A helical minibinder against a DUF2922 domain

A phenylalanine on a helix of the DUF2922 domain-containing protein from Clostridium bornimense offers a broad aromatic face to a binder. Aliphatic side chains surround it, with charged residues and stretches of loop farther out. The subject here is a 78-residue minibinder modelled against this site.

Target sequence: MAKTLQMSFITAAGSKVSMNVPNPKDSITEEEVKTFMNLVKDKNIVETKGGDIIAIDSAKIVETSTTSLNVL

Starting binder sequence: SEFFKAMLEVFEDMLKAPNPEEVLKKMKEFAEKMSKENPAFKEFFENLFKKIEKEGPKDFKKLMQLFLEEMPKFIFQN

The two are predicted to dock like this:
């Protein structure tokens, strides 16, 4: 199964943008993620097509599984 | 969490640097320190510096942006 840490933000234009980390370690904490996301929001270094990042939207661990079907 | 705290500290320190050369110097010093403590970080920093060299960032904001984009991999993958 593939895991991704998906950190989503809201831009000045109201759109959503995400930073994704593939294969995150199991020991990450909500506090660490929140602290990093607040750093991104507060320091205003990341430029997006929707303008500055103005708010945190969400953070998720997304797990994806794939089942192959025999069609040959 | 020790690596997380150390990364936040160097990032804040780099924000205070007076010019892009000092940002890069602080980044290299941090990379040397962390790679000595944990050799697994050596590959991370080598890839970061290759990216900086190839893209040719010339200003303070671009260097900080490149570092910030790679920070979550350092913090959350290792």
């Amino acid at each position: 199964m593939a895991k991704t840490l998906q950190m989503s933000f809201i831009t000045a234009a109201g759109s959503k943008v995400s930073m994704n980390v593939p294969n995150p370690k199991d020991s990450i904490t909500e506090e660490e993620v929140k602290t990093f996301m607040n750093l991104v929001k507060d320091k205003n270094i990341v430029e997006t097509k929707g303008g500055d990042i103005i708010a945190i939207d969400s953070a998720k661990i997304v797990e994806t599984s794939t089942t192959s079907l025999n069609v040959l | 969490s020790e690596f997380f705290k150390a990364m936040l500290e160097v990032f804040e320190d780099m924000l205070k640097a007076p010019n892009p050369e000092e940002v890069l110097k602080k980044m290299k010093e941090f990379a040397e320190k962390m790679s000595k403590e944990n050799p697994a970080f050596k590959e991370f920093f080598e890839n970061l510096f290759k990216k900086i060299e190839k893209e040719g960032p010339k200003d303070f904001k671009k260097l900080m942006q490149l570092f910030l984009e790679e920070m979550p991999k350092f913090i959350f993958q290792n």

All structures are computed, and each change in binding reflects how a structure prediction model scores the variant's interface, not a measurement.

The phenylalanine is target F36. Binder helix 4 surrounds it with L68, M71, P72 and F76, while binder helix 1 lies along target E32, T35, L39 and K43. Each round mutates the reference, the best binder so far, and is compared with it.

Round 1 makes K61R+L68I+M71G+N78Q, and computed binding goes down sharply. In the reference, K61 forms a salt bridge with target E47, L68 and M71 cover target F36, and the terminal N78 grazes target K25. The variant has no reliable pose, so its contacts cannot be read. Glycine removes a hydrophobic side chain and tends to weaken helices, which makes M71G a plausible cause.

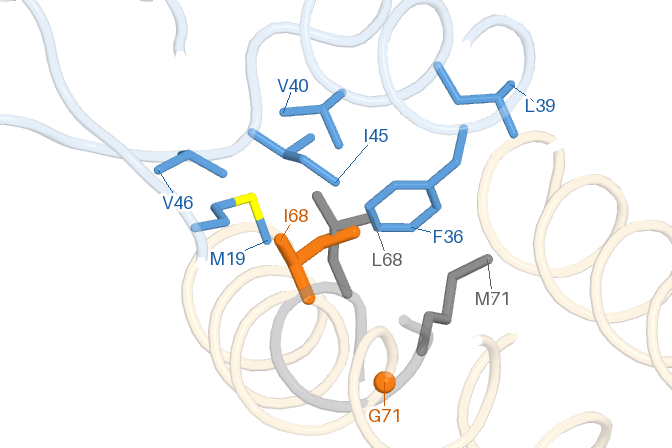
L68I and M71G near target F36, L39 and V40, with old side chains gray, new ones orange and target residues blue. These views use one predicted model apiece and draw its polar contacts as dashes; the text counts only contacts that most of the models share.

In round 2, L15F+K73A+F76W+Q77Y is far inferior by the score. Binder L15 had rested on target K43, K73 and Q77 had lain by target V21, and F76 had filled a pocket lined by target L5, M7, I28, E32, V33 and F36. The model cannot place the variant with confidence. Tryptophan may be too large for that pocket, though other bulky residues arrive with it.

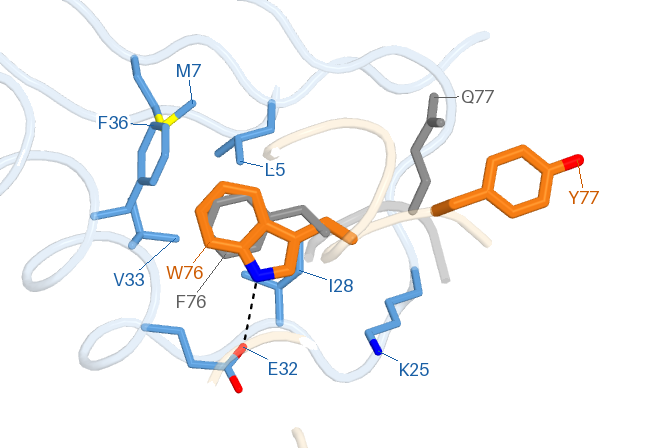
F76W and Q77Y with target L5, K25, I28, V33 and F36.

Round 3, F4Y+F11M+L68I+K73R, underperforms in silico. On binder helix 1, Y4 adds a hydrogen bond to the backbone of target E32, and M11 keeps the contact with target L39. Binder I68 additionally reaches target I45, while R73 stays peripheral. Binder M71, however, leaves target F36. That loss may outweigh the gains, but it cannot be traced to one mutation.

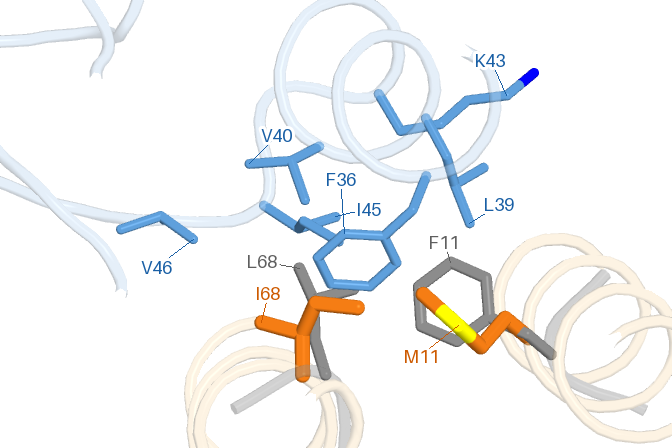
L68I and F11M beside target F36, L39, V40 and I45.

With S1K+L8H+P72I+Q77N in round 4, computed binding goes down. Binder P72 had touched target M7, M19, V21 and F36, whereas I72 keeps only F36. Binder N77 bonds to the target backbone at P22 and N23 but gives up packing on V21. Binder H8 meets target L39 and K43, and K1 remains marginal. The K61 salt bridge also disappears. Compact proline may fit between the target's strands and helix better than isoleucine does.

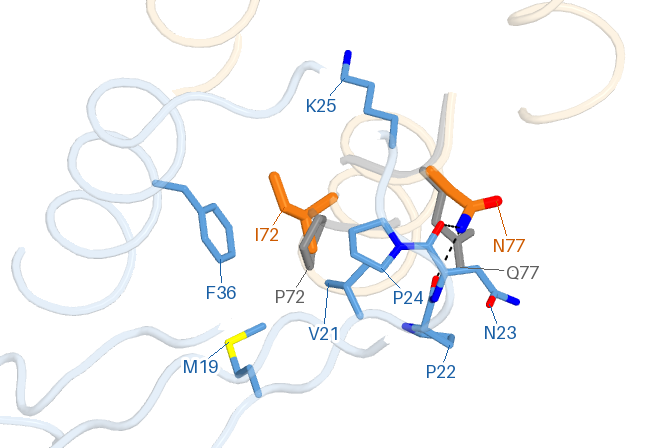
Q77N and P72I with target M19, V21, P22, N23 and F36.

Round 5 tries E12V+F76M, which underperforms badly in silico. Valine cannot make the salt bridge from binder helix 1 to target K43, and methionine puts a flexible chain where a flat ring filled the pocket. No dependable pose emerges, and either loss could be responsible.

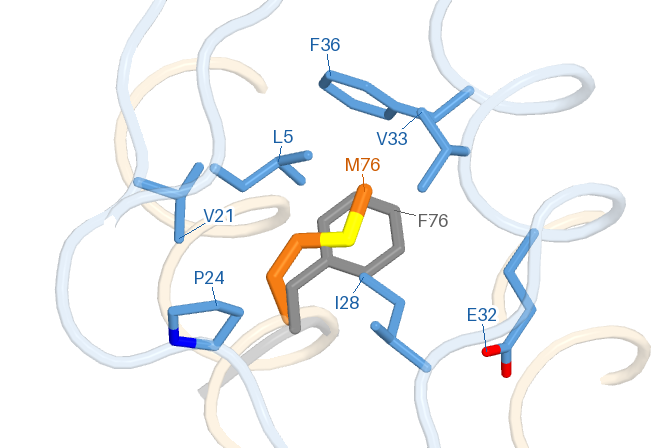
F76M among target L5, I28, V33 and F36.

Q65D+M71V, in round 6, sends computed binding steeply down. Binder Q65 had only brushed target I45, and M71 had lain against target F36, but neither replacement holds a steady contact. Binder K61 and M64 also lose target I45, and L68 loses F36, while helix 1 gains contacts with L39 and I45. Aspartate and valine are both short and relatively poor helix formers, so helix 4 may sit less well.

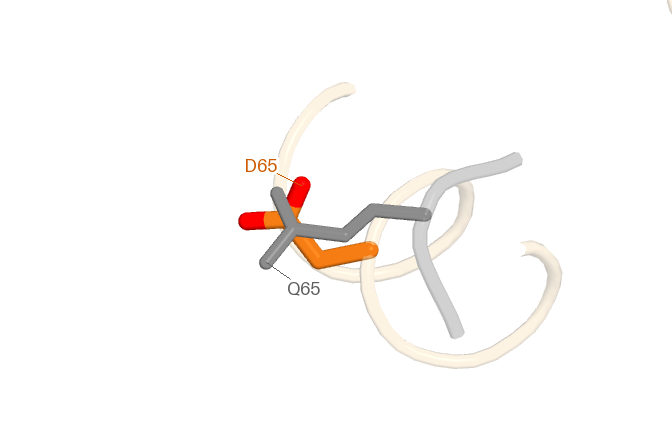
Q65D, with the old binder laid onto the new pose and no target residue close enough to draw.

Round 7 makes L68I+N78Q, and the variant outperforms the reference in silico. Binder I68 keeps target F36 and V40 and adds L39 and I45, suggesting that its branched shape suits this hydrophobic patch. Binder Q78 forms a backbone-to-backbone hydrogen bond with target N23. These gains come despite the loss of the K61 salt bridge and of the contact between binder F76 and target M7. The mutations share the credit, and both are carried forward in the new reference.

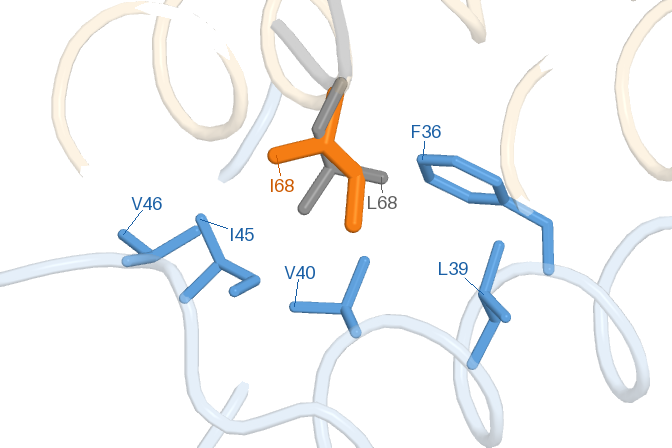
L68I against target F36, L39, V40 and I45.

In round 8, M64W+F74Y+I75N+F76Y proves far inferior by the score. The binder adopts a different pose, with W64 on target T35 and F36 instead of I45. Binder Y74, N75 and Y76 make no lasting contact, so the pocket and the backbone bonds to target K25 are abandoned. A more polar end to helix 4, a bulkier residue 64, or both may drive the move.

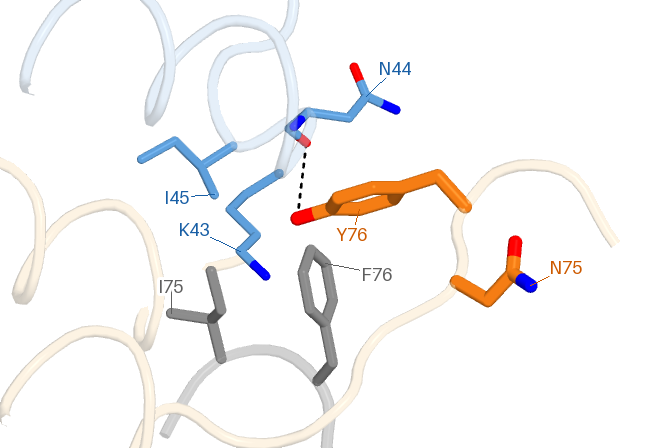
F76Y and I75N near target K43, N44 and I45, with the old binder laid onto the new pose.

Round 9 brings I68E+M71L+P72S+F76S, and computed binding goes down a long way. All four positions had touched target F36. In the altered pose, binder E68 forms a salt bridge with target K43 and S72 hydrogen-bonds to it, while L71 skims target I45 and S76 has no stable partner. Polar bonds to an exposed lysine seem a poor exchange for buried hydrophobic surface.

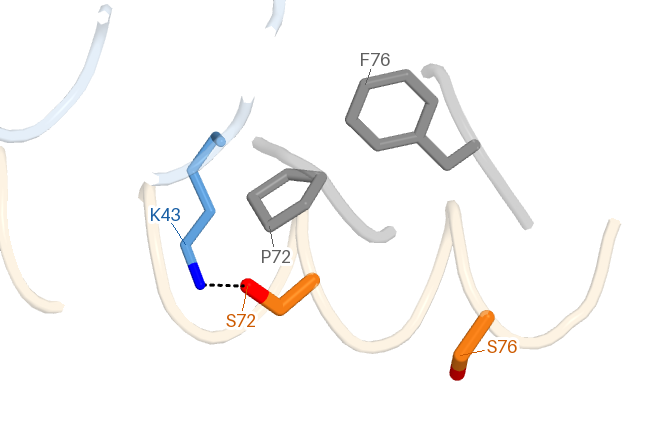
F76S and P72S with target K43, the old binder laid onto the new pose.

F11Y+E12I+I75F+F76M, the variant of round 10, underperforms heavily in silico. Binder M76 keeps the backbone bond to target K25 and touches V21, I28 and F36, but misses L5, E32 and V33. Binder F75 loses hold of the target, and I12 cannot pair with target K43. Although Y11 gains target F36, binder I68 loses L39 and V40. Methionine appears to fill the pocket incompletely, one of several possible costs.

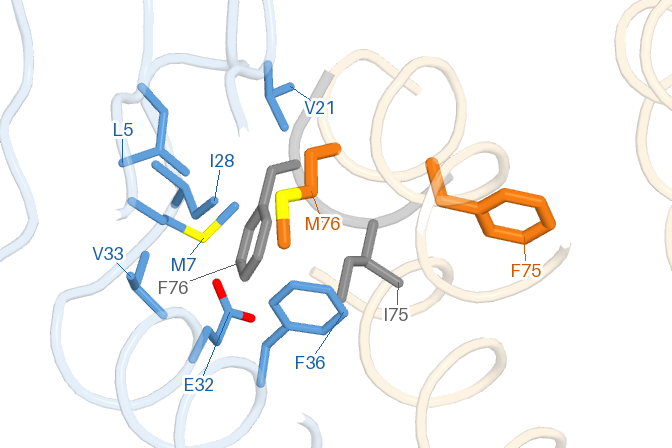
F76M and I75F with target L5, V21, I28, V33 and F36.

Round 11, F4Q+F76H, is much inferior by the score. Binder F4 had lain over target E32 and T35, next to the pocket holding F76. Both replacements are more polar, and the model settles on no trustworthy pose. Histidine keeps a ring, but a smaller one that is probably costly to bury among aliphatic side chains.

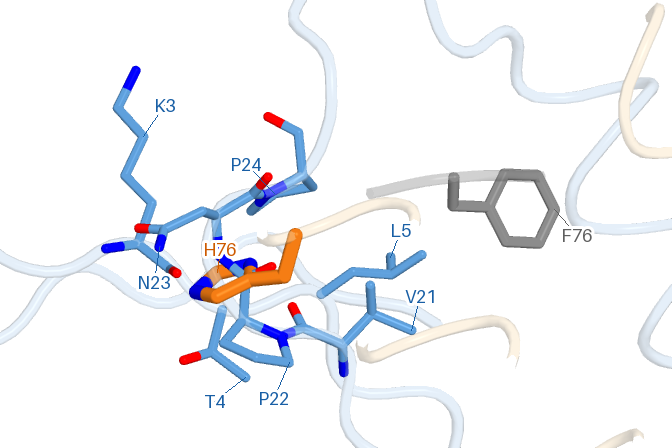
F76H near target L5, V21 and P24, with the variant laid onto the earlier design's pose.

In round 12, F4M+F11Y+K73M+F76Y takes computed binding far down. Binder Y76 stays in the pocket and hydrogen-bonds to the backbone of target E32, but no longer rests on F36. Binder M4 moves onto target F36, Y11 extends to K43 and I45, and M73 lies on V21 and P22. The added contacts do not explain the decline. The tyrosine hydroxyl may pull the ring at 76 out of its preferred position.

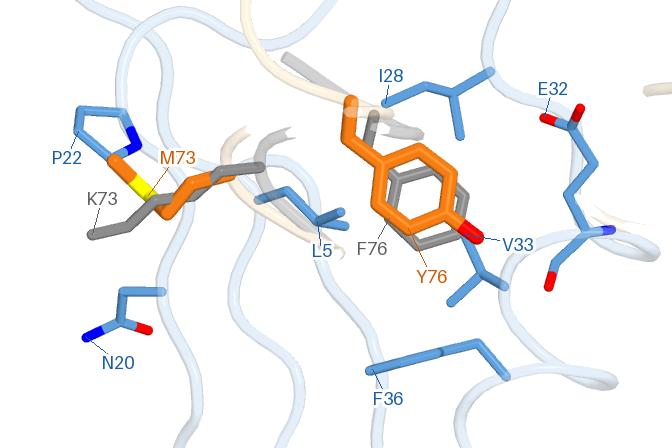
F76Y and K73M with target L5, P22, I28, E32 and F36.

Round 13 tests E12R+F74Q, which underperforms in silico. Binder position 74 only skims target K25, before and after. The clearer change is at binder position 12, where arginine loses the salt bridge and brings a like charge near target K43. That is the likelier cause, although F74 could also support the binder's own fold.

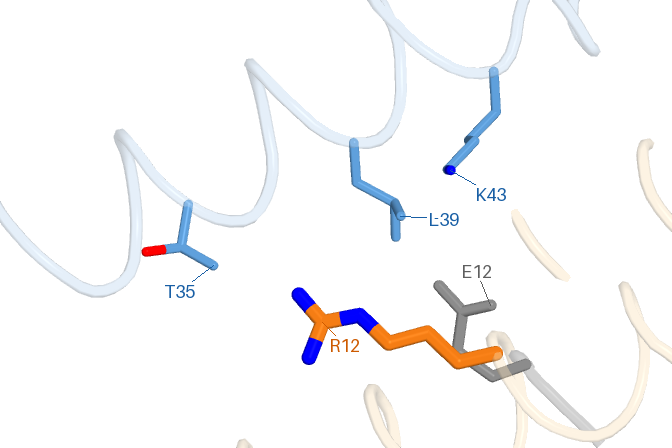
E12R with target T35, L39 and K43.

For L8M+E69I+F74M+Q77N in round 14, computed binding goes down markedly. Binder M8 gains target F36 and L39, while I69 and M74 remain at the fringe. The shorter N77 keeps its bond to the backbone of target P22 but loses packing on V21 and P22. Binder K61 regains its salt bridge, yet helix 4 loses contacts with target L39, I45 and V46. Looser packing may contribute, but the contacts hardly explain so large a fall.

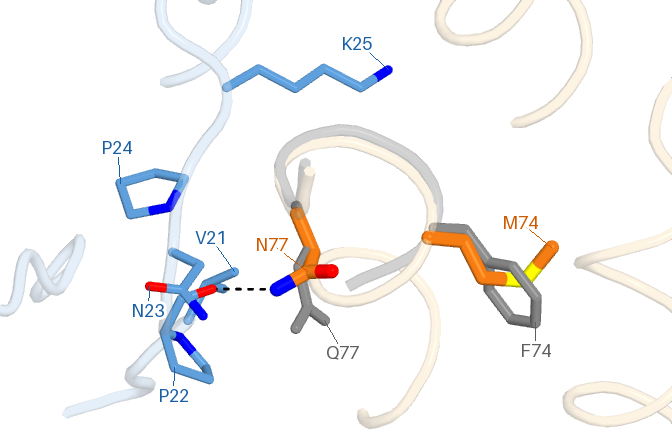
Q77N and F74M beside target V21, P22 and K25.

Round 15 combines F4M+M34L+K61R+I75V and is superior by the score. Binder K61 had only leaned on target I45. R61 forms salt bridges with target E47 and D52 and hydrogen bonds to the backbone of N44 and I45, as its broad guanidinium group allows. Binder V75 keeps the backbone bond to target K25 but releases F36, M4 retains only E32, and L34 on helix 2 lies away from the interface. Binder S1 gains a hydrogen bond to target E32, while I68 loses I45.

Arginine is the likeliest source of the gain, though it is not isolated, and all four mutations enter the reference. Every mutation of round 1 except M71G has now been adopted, which deepens the suspicion of that glycine.

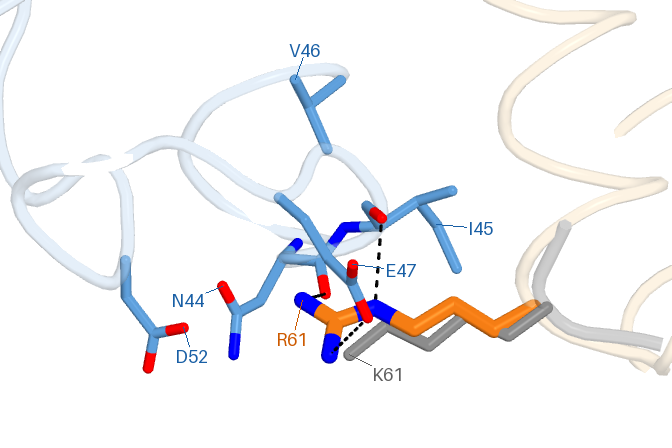
K61R with target N44, I45, E47 and D52.

In round 16, E12D+E69W+K73F+V75H underperforms by a wide margin in silico. Aspartate shortens the binder's reach toward target K43, large aromatics replace charged residues that had grazed target M19 and V21, and histidine replaces the valine beside target K25. With no credible pose, these effects cannot be separated.

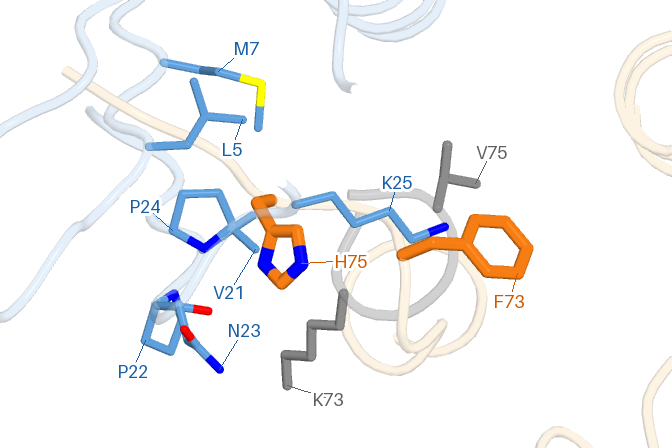
V75H and K73F near target V21, P22 and K25, with the variant laid onto the earlier design's pose.

The best design is that of round 15, carrying F4M+M34L+K61R+L68I+I75V+N78Q. It is far superior to the start by the score, and its interface is predicted with confidence.

Final binder sequence: SEFMKAMLEVFEDMLKAPNPEEVLKKMKEFAEKLSKENPAFKEFFENLFKKIEKEGPKDFRKLMQLFIEEMPKFVFQQ

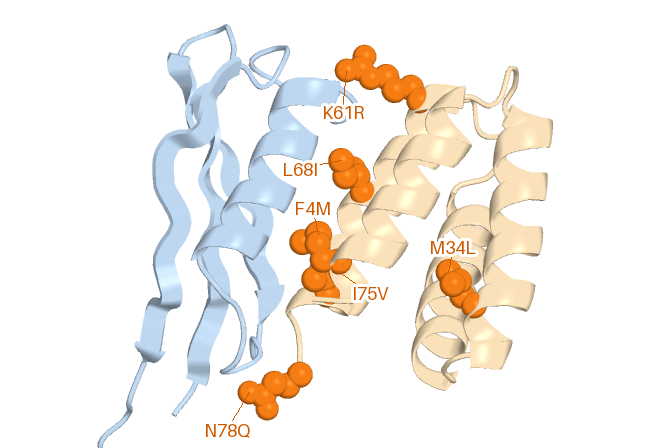
The final complex, with the target pale blue, the binder pale orange and side chains that differ from the start as orange spheres.

The predictions favor a hydrophobic centre built around target F36. Binder position 76 is best served by phenylalanine in the pocket of target L5, I28, V33 and F36. Every variant that replaces it fares far worse, though each has other mutations too. Isoleucine at binder position 68, methionine at 71 and proline at 72 complete the cover of F36, while binder F11 and M64 meet target L39 and I45.

At the rim, the predictions favor arginine at binder position 61 facing target E47 and D52, glutamate at 12 facing K43, and glutamines at 77 and 78 along the target loop from P22 to K25. They argue against polar or oversized residues in the centre, glycine or valine at 71, and a positive charge opposite target K43. Extra peripheral contacts do not appear to make up for a disturbed core.